The target is a toxin from Novosphingobium, possibly a single domain of it.

Target sequence: MRVLEFSRAAVADLARIWRYSSANWGAQQADCYARELRYACRQLADGRKIGRMTIAQDGMFKLRSGAHMIYYRMTTKQVTVIRVLHAKQDVDRHL

Starting nanobody, numbered sequentially: QVQLQESGGGLVQAGGSLRLSCAASGRTFSNYDIGWFRQAPGKEREFVATVGGTLGYRVYADFVKGRFTLSRDNAKNMVYLQMNSLKPEDTAVYYCGAIREGPILDSVERVAYWGQGTQVTVSS

Co-folded model of the target and the binder:
Amino acid sequence: MRVLEFSRAAVADLARIWRYSSANWGAQQADCYARELRYACRQLADGRKIGRMTIAQDGMFKLRSGAHMIYYRMTTKQVTVIRVLHAKQDVDRHL
Amino acid sequence: QVQLQESGGGLVQAGGSLRLSCAASGRTFSNYDIGWFRQAPGKEREFVATVGGTLGYRVYADFVKGRFTLSRDNAKNMVYLQMNSLKPEDTAVYYCGAIREGPILDSVERVAYWGQGTQVTVSS
Repeated sequence: MRVLEFSRAAVADLARIWRYSSANWGAQQADCYARELRYACRQLADGRKIGRMTIAQDGMFKLRSGAHMIYYRMTTKQVTVIRVLHAKQDVDRHL
Repeated sequence: QVQLQESGGGLVQAGGSLRLSCAASGRTFSNYDIGWFRQAPGKEREFVATVGGTLGYRVYADFVKGRFTLSRDNAKNMVYLQMNSLKPEDTAVYYCGAIREGPILDSVERVAYWGQGTQVTVSS
């Protein structure tokens, strides 16, 4: 079982996603969606899900969860979530 | 309600190590994220690190990453902050805080319950 860590940028991404979701669908729905994103991150650390390798950076993986893409790095002992970006928005960034 | 008590602070020379403990009481400890924060004289309380309750995730402030390590023991209602390679600028009162799980992982404003703090002093 790997340790799950979030970068400060990923924390900021999750907060931004929550605020957007709360404004559009209310706090209860935003909480539910945010928990689903974090649970997907836990599943990556547990080995229950495996993302795809990205071409943009060596050692970076991505996993779709809802409307967002989770970008992470992985070692034998740790998963580090680097960013959580909207799936359509991140196409132009070429991570 | 949750009550928190920090321990393990003290005086240490630069380069040294301390292990802080946060003991919690309350039936719902595992439902809270537990954060460490610090406050130096004349400064605002600032985020140090958080360990998640149910999901077990960790977040570290950029200035302490690589030197500090969190661990959590839900069976004992304990959170530990191992602090290595301490510097004089790490001198502060260190607080643990209980945060209801949510999207904002490092905000002082989301702390529902504070401990009383433990002094860490790092001499040159």

All structures and effects on binding are computational predictions, not experimental measurements.

After R58→Y in CDR2, the predicted affinity for the target is higher. Like the arginine, the tyrosine lies against target V3 and forms backbone hydrogen bonds with strand residues L4 and F6. The binder's G56 gains a backbone hydrogen bond to target R42. An uncharged ring may be a better neighbour for the nonpolar V3. This mutant becomes the parent sequence.

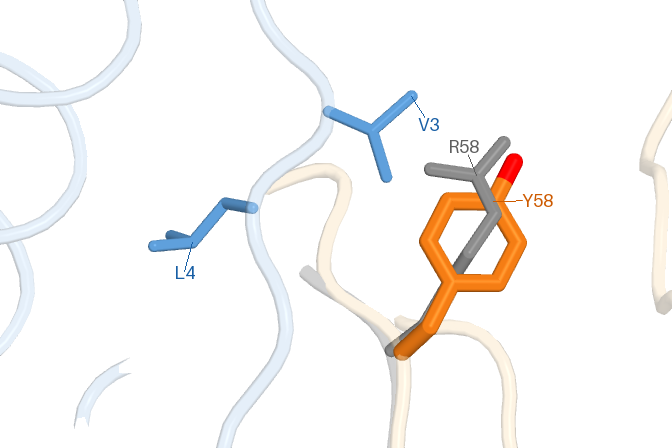
R58→Y beside target V3 and L4, with the old side chain gray, the new one orange and target residues blue. Here and below, any dashes link polar atoms that lie close in one sampled model; the description keeps to bonds found in a majority of the models.

Mutant V59→W with P103→V, scored against the target, shows a large loss in predicted affinity. In the parent sequence, V59 in CDR2 meets target V11, and P103 in CDR3 meets W18. The mutant cannot be placed reliably, so crowding by the tryptophan is only a guess. Neither replacement is kept.

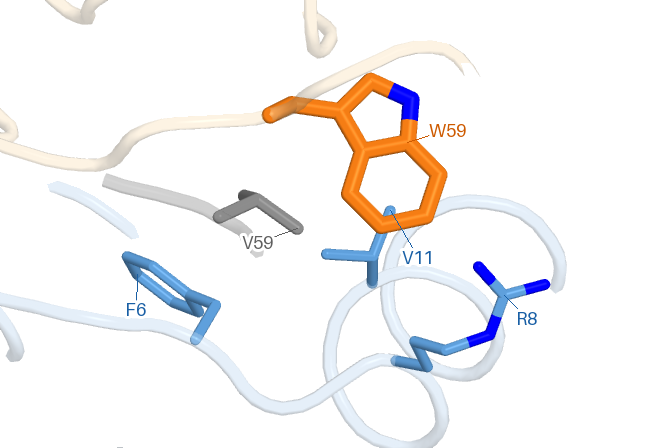
V59→W with target F6, R8 and V11.

Y57→V with P103→M, within the binding region, is predicted to strongly disfavor binding. V57 still reaches target L4 and F6 and adds E5, while binder L55 picks up Y39. M103, however, gives up W18 and only grazes R38. Leaving that broad aromatic surface may be the cost, though the smaller residue at 57 could contribute. The parent sequence stays.

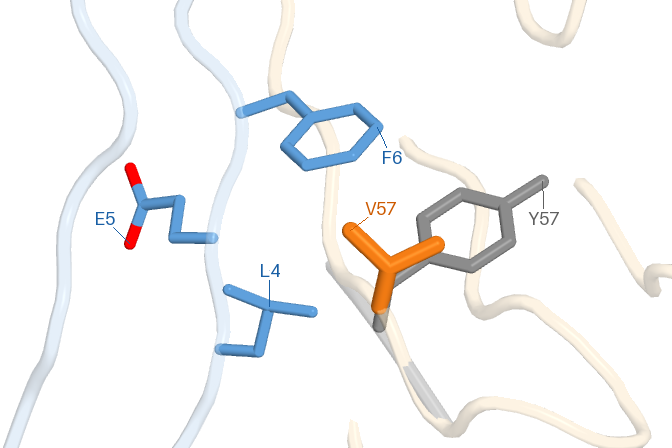
Y57→V with target L4, E5 and F6.

Basically, Y57→F, Y58→M, V59→A and P103→W push predicted binding far downward. M58 keeps the backbone pairing but loses target V3, A59 hardly reaches V11, and W103 leaves W18 for D31. Binder F47 also loses R8. New contacts, including a salt bridge from binder D33 to R38, apparently cannot offset the thinner nonpolar packing. The set is dropped.

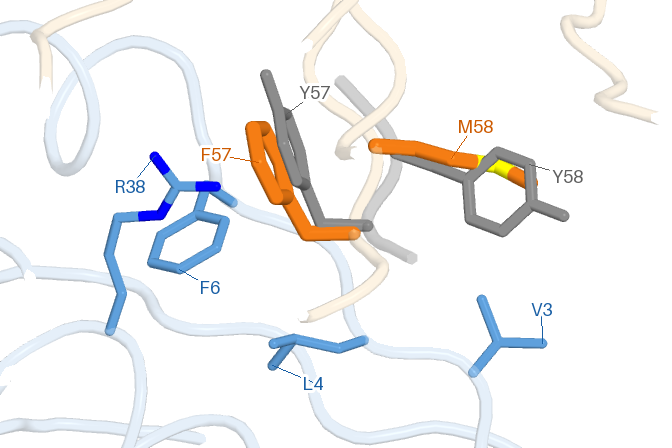
Y58→M and Y57→F with target V3, L4, F6 and R38.

In the Y58→W mutant, the binder's modelled hold on the target is weaker. Tryptophan retains both the V3 contact and the backbone bonds to L4 and F6, and binder I104 even gains target L14. These contacts do not explain the loss, but a larger ring evidently brings no advantage. Y58 stays.

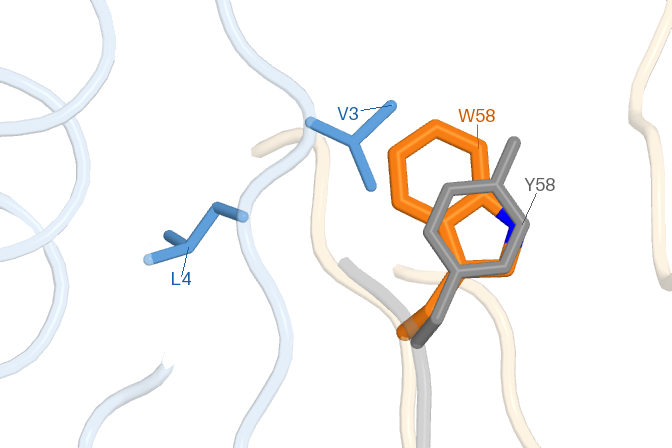
Y58→W with target V3 and L4.

After I99→R and P103→L in CDR3, the computed affinity is higher. Position 99 has no stable target contact with either residue. L103 keeps proline's contact with W18 and extends to A15, a turn away on the same helix. Fuller coverage of this nonpolar patch is the likely benefit, although the replacements are not separated. Binder R110 comes near the like-charged target R19, a possible drawback. Both replacements enter the parent sequence.

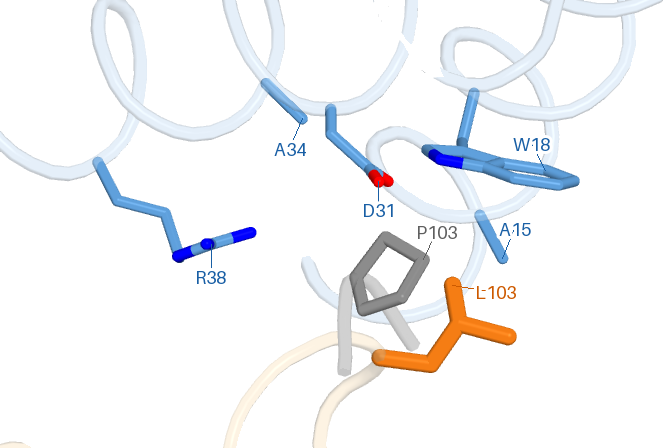
P103→L with target A15, W18, D31, A34 and R38.

Scoring mutant G56→D with L105→F against the target gives essentially no change in predicted affinity. D56 keeps glycine's backbone hydrogen bond to target R42 without forming a salt bridge, and neither residue at 105 makes lasting contact. Backbone hydrogen bonds from binder L55 to R42 and from D106 to R8 disappear at little apparent net cost. The parent sequence is retained.

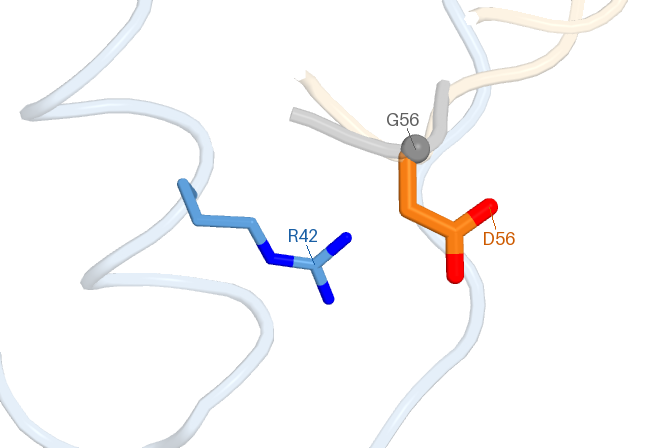
G56→D with target R42.

Together, L55→S, Y58→F, G102→V and L103→S are expected to disfavor binding heavily. F58 preserves the tyrosine's contacts. S55 keeps a backbone bond to target R42 but loses leucine's packing against R38, Y39 and R42, and S103 abandons A15 and W18. V102 trades a backbone bond to R38 for contact with D31. The small, polar serines probably leave too much of both helices uncovered. None is carried forward.

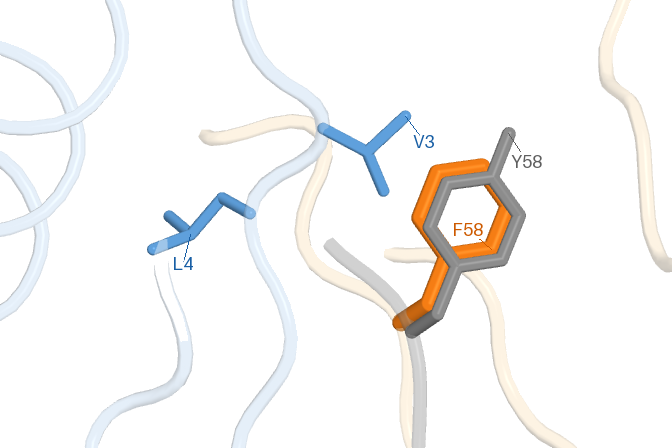
Y58→F with target V3 and L4.

N31→T, G56→D, G102→F and L105→F push computed binding upward. T31 in CDR1 and F105 have no consistent target contact, and D56 retains the backbone bond to R42. F102 exchanges glycine's backbone bond to R38 for contact with the W18 rings. Next door, binder E101 gains salt bridges to R35 and R38, and the close approach of R110 to target R19 disappears. Since G56→D with L105→F was neutral, F102 is the likeliest contributor, though N31→T cannot be excluded. All four join the parent sequence.

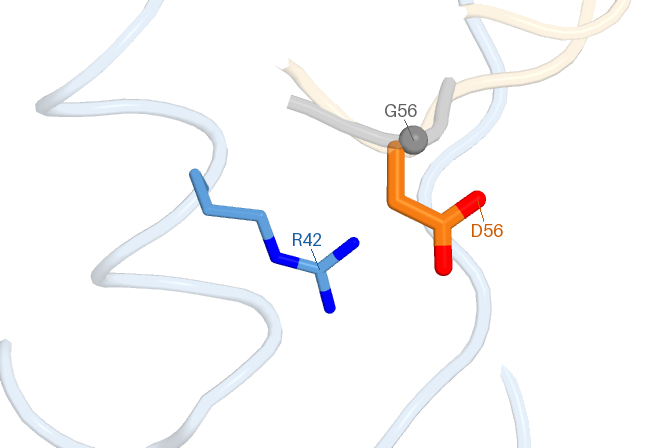
G56→D with target R42.

With L55→F, Y57→F, Y58→H and E101→G, the predicted hold on the target is much weaker. No dependable binding arrangement emerges, so the new contacts are unknown. Glycine cannot supply E101's salt bridges to R35 and R38, but the CDR2 residues facing the target's strand and helix change too, and the cause cannot be assigned. The mutant is set aside.

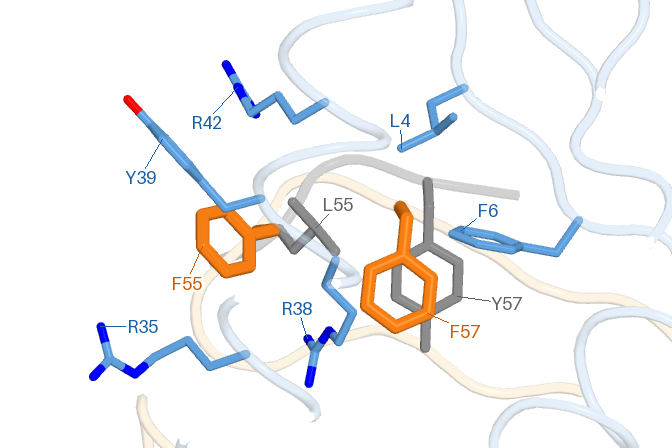
L55→F and Y57→F with target L4, F6, R35, R38, Y39 and R42.

After D56→Y and L103→Y, the modelled affinity is much lower. Y56 keeps the backbone bond to target R42. Y103 still meets W18 but loses A15 and the backbone bond to R38 that leucine makes in the parent sequence, and binder F102 comes off W18. The ring at 103 may displace the loop, and a salt bridge from framework K65 to target E5 does not compensate. Both replacements are discarded.

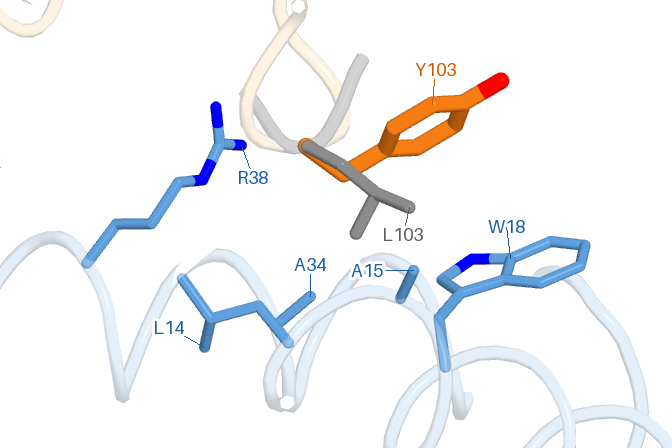
L103→Y with target L14, A15, W18, A34 and R38.

Mutant E101→D with D106→G shows a large loss in computed affinity. The shorter D101 keeps the salt bridge to target R38 but not R35. G106 loses the salt bridge to R8 and the contact with V11. Between them, F102 leaves W18 and L103 leaves A15, suggesting that these acidic residues help seat the nonpolar part of CDR3. The parent sequence stays.

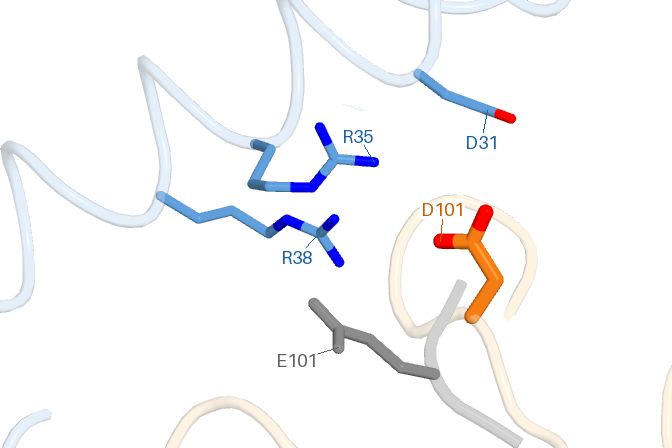
E101→D with target D31, R35 and R38.

D56→E, Y58→K, F102→W and I104→M are predicted to strongly disfavor binding. E56 and K58 preserve the earlier contacts, but W102 leaves target W18. I104 had nestled among F6, V11, L14 and R38, between the strand and the helices, whereas M104 only brushes A15 and R19. Binder E101 also loses its salt bridges. The disruption appears centred on CDR3, and nothing is kept.

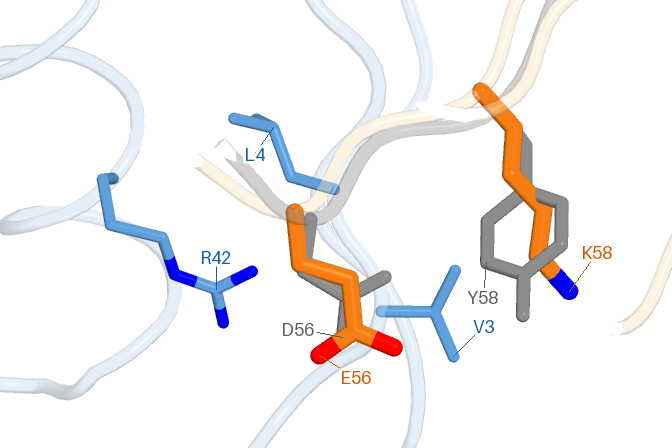
Y58→K and D56→E with target V3, L4 and R42.

Basically, E101→L with L103→E sends expected binding sharply downward. The mutant has no trustworthy placement on the target. The swap removes the acid that pairs with R35 and R38 and introduces one where leucine covers A15 and W18, plausibly mismatching both surfaces. The parent sequence is unchanged.

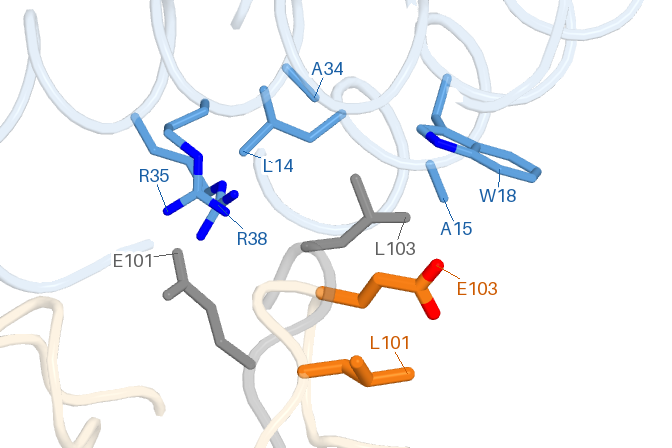
L103→E and E101→L, laid onto the parent sequence's pose, with target L14, A15, W18, A34, R35 and R38.

In the mutant carrying Y58→W, V59→L, L103→H and D106→G, the computed hold is far weaker. Its position on the target is too uncertain to read contacts from. Y58→W was already unfavorable alone, and the other replacements alter residues that meet V11, A15, W18 and R8, so several losses may add up. The set is dropped.

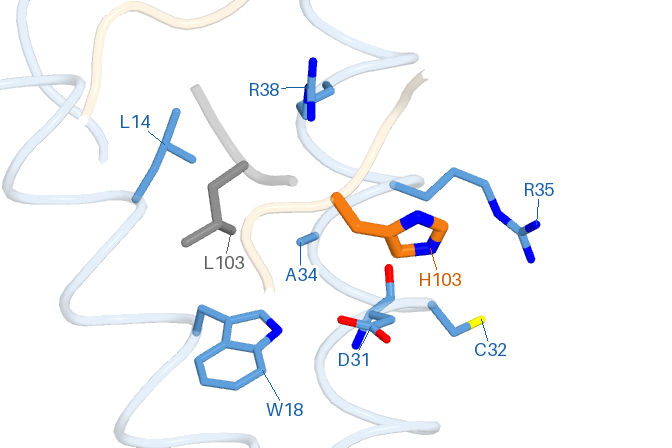
L103→H with target L14, W18, D31, C32, A34, R35 and R38.

After Y57→F, Y58→R, F102→W and L103→F, the predicted affinity is much lower. F57 keeps target L4 and F6, but R58 loses V3 and W102 leaves W18. F103 touches W18 and D31 while giving up A15 and the backbone bond to R38. Binder I104 withdraws from F6, V11 and L14, suggesting that its bulkier neighbours shift the loop. The parent sequence stands.

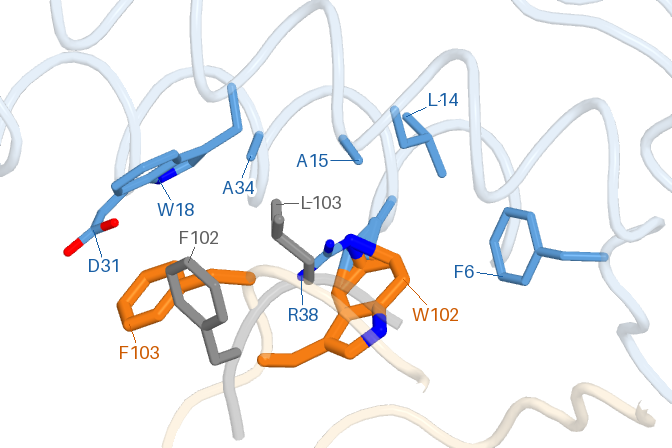
L103→F and F102→W with target F6, L14, A15, W18, D31, A34 and R38.

Scored against the target, mutant L55→M with E101→K shows a loss in predicted affinity. M55 keeps R38 but exchanges Y39 and R42 for F6. K101 makes no persistent contact, as might be expected of a positive charge near target R35 and R38, and binder F102 loses W18. The missing salt bridges are a likely cause, though methionine may share the cost. Neither replacement is kept.

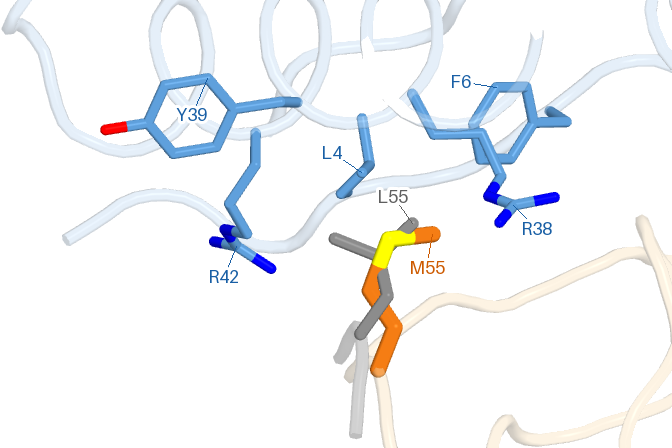
L55→M with target L4, F6, R38, Y39 and R42.

L103→H on its own disfavors binding in the model. Histidine still meets target W18 but loses A15 and the backbone bond to R38, and binder E101 loses its salt bridge to R35. Touching W18 therefore seems insufficient: leucine's branched, nonpolar shape may also keep its neighbours aligned. L103 stays.

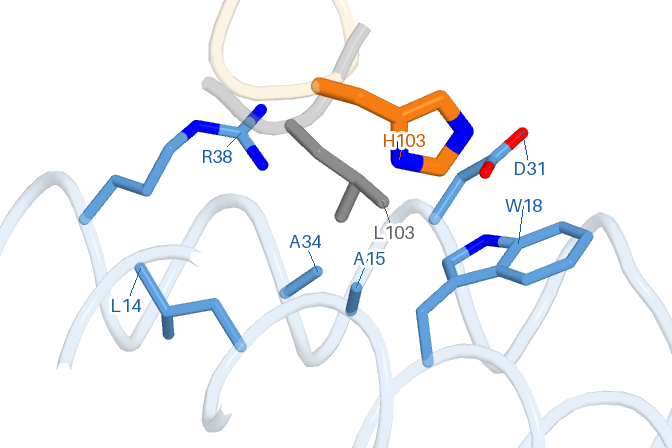
L103→H with target L14, A15, W18, D31, A34 and R38.

L55→R, D56→E, Y57→P and F102→W push predicted binding far downward. E56 gains a salt bridge to target R42, P57 still meets L4 and F6, and W102 stays on W18. However, R55 loses all of leucine's contacts, perhaps repelled by R38 and R42. Binder E101 also loses R35, and L103 loses A15 and its bond to R38. The mutant is not adopted.

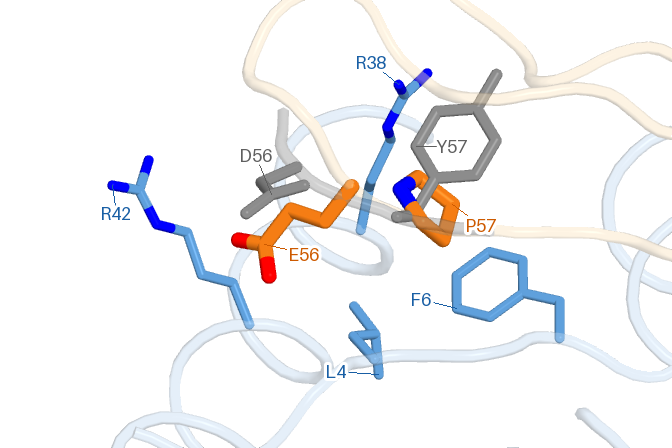
D56→E and Y57→P with target L4, F6, R38 and R42.

The best design carries N31→T, G56→D, R58→Y, I99→R, G102→F, P103→L and L105→F. It is predicted to bind far better than the starting nanobody, with a confidently modelled interface.

Final sequence: QVQLQESGGGLVQAGGSLRLSCAASGRTFSTYDIGWFRQAPGKEREFVATVGGTLDYYVYADFVKGRFTLSRDNAKNMVYLQMNSLKPEDTAVYYCGARREFLIFDSVERVAYWGQGTQVTVSS

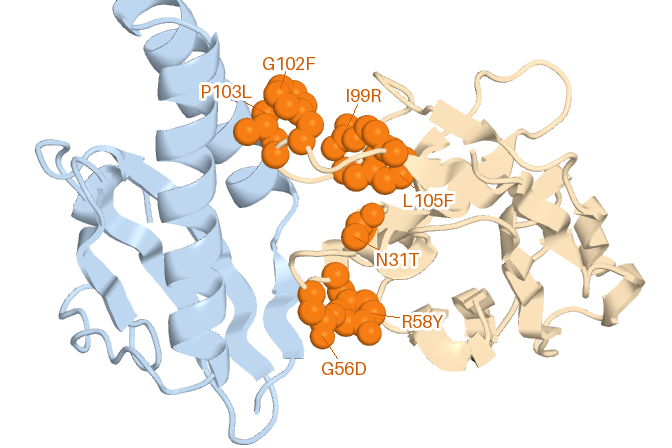
The final complex, with the target pale blue, the binder pale orange and side chains that differ from the start as orange spheres.

For this target, the predictions favor a CDR2 that pairs with the strand at L4 and F6 through the backbone of position 58, where tyrosine outperforms arginine and tryptophan. Binder Y57 covers L4 and F6, the compact V59 meets V11, and L55 lies against R38, Y39 and R42. Framework F47 and Y60 add contacts with R8 and E5.

In CDR3, they favor nonpolar residues flanked by acids: phenylalanine at 102 against W18, leucine at 103 across A15 and W18, and isoleucine at 104 among F6, V11 and L14. Glutamate at 101 reaches R35 and R38, and aspartate at 106 pairs with R8. Positions 31, 99 and 105 make no lasting contact.

The clearest replacements to avoid are tryptophan at 58 and histidine at 103, each predicted to weaken binding alone. On evidence from combined replacements, the predictions also disfavor other rings or polar residues at 103, tryptophan at 102, serine at 55, positive charge at 55 or 101, and removal of either CDR3 acid.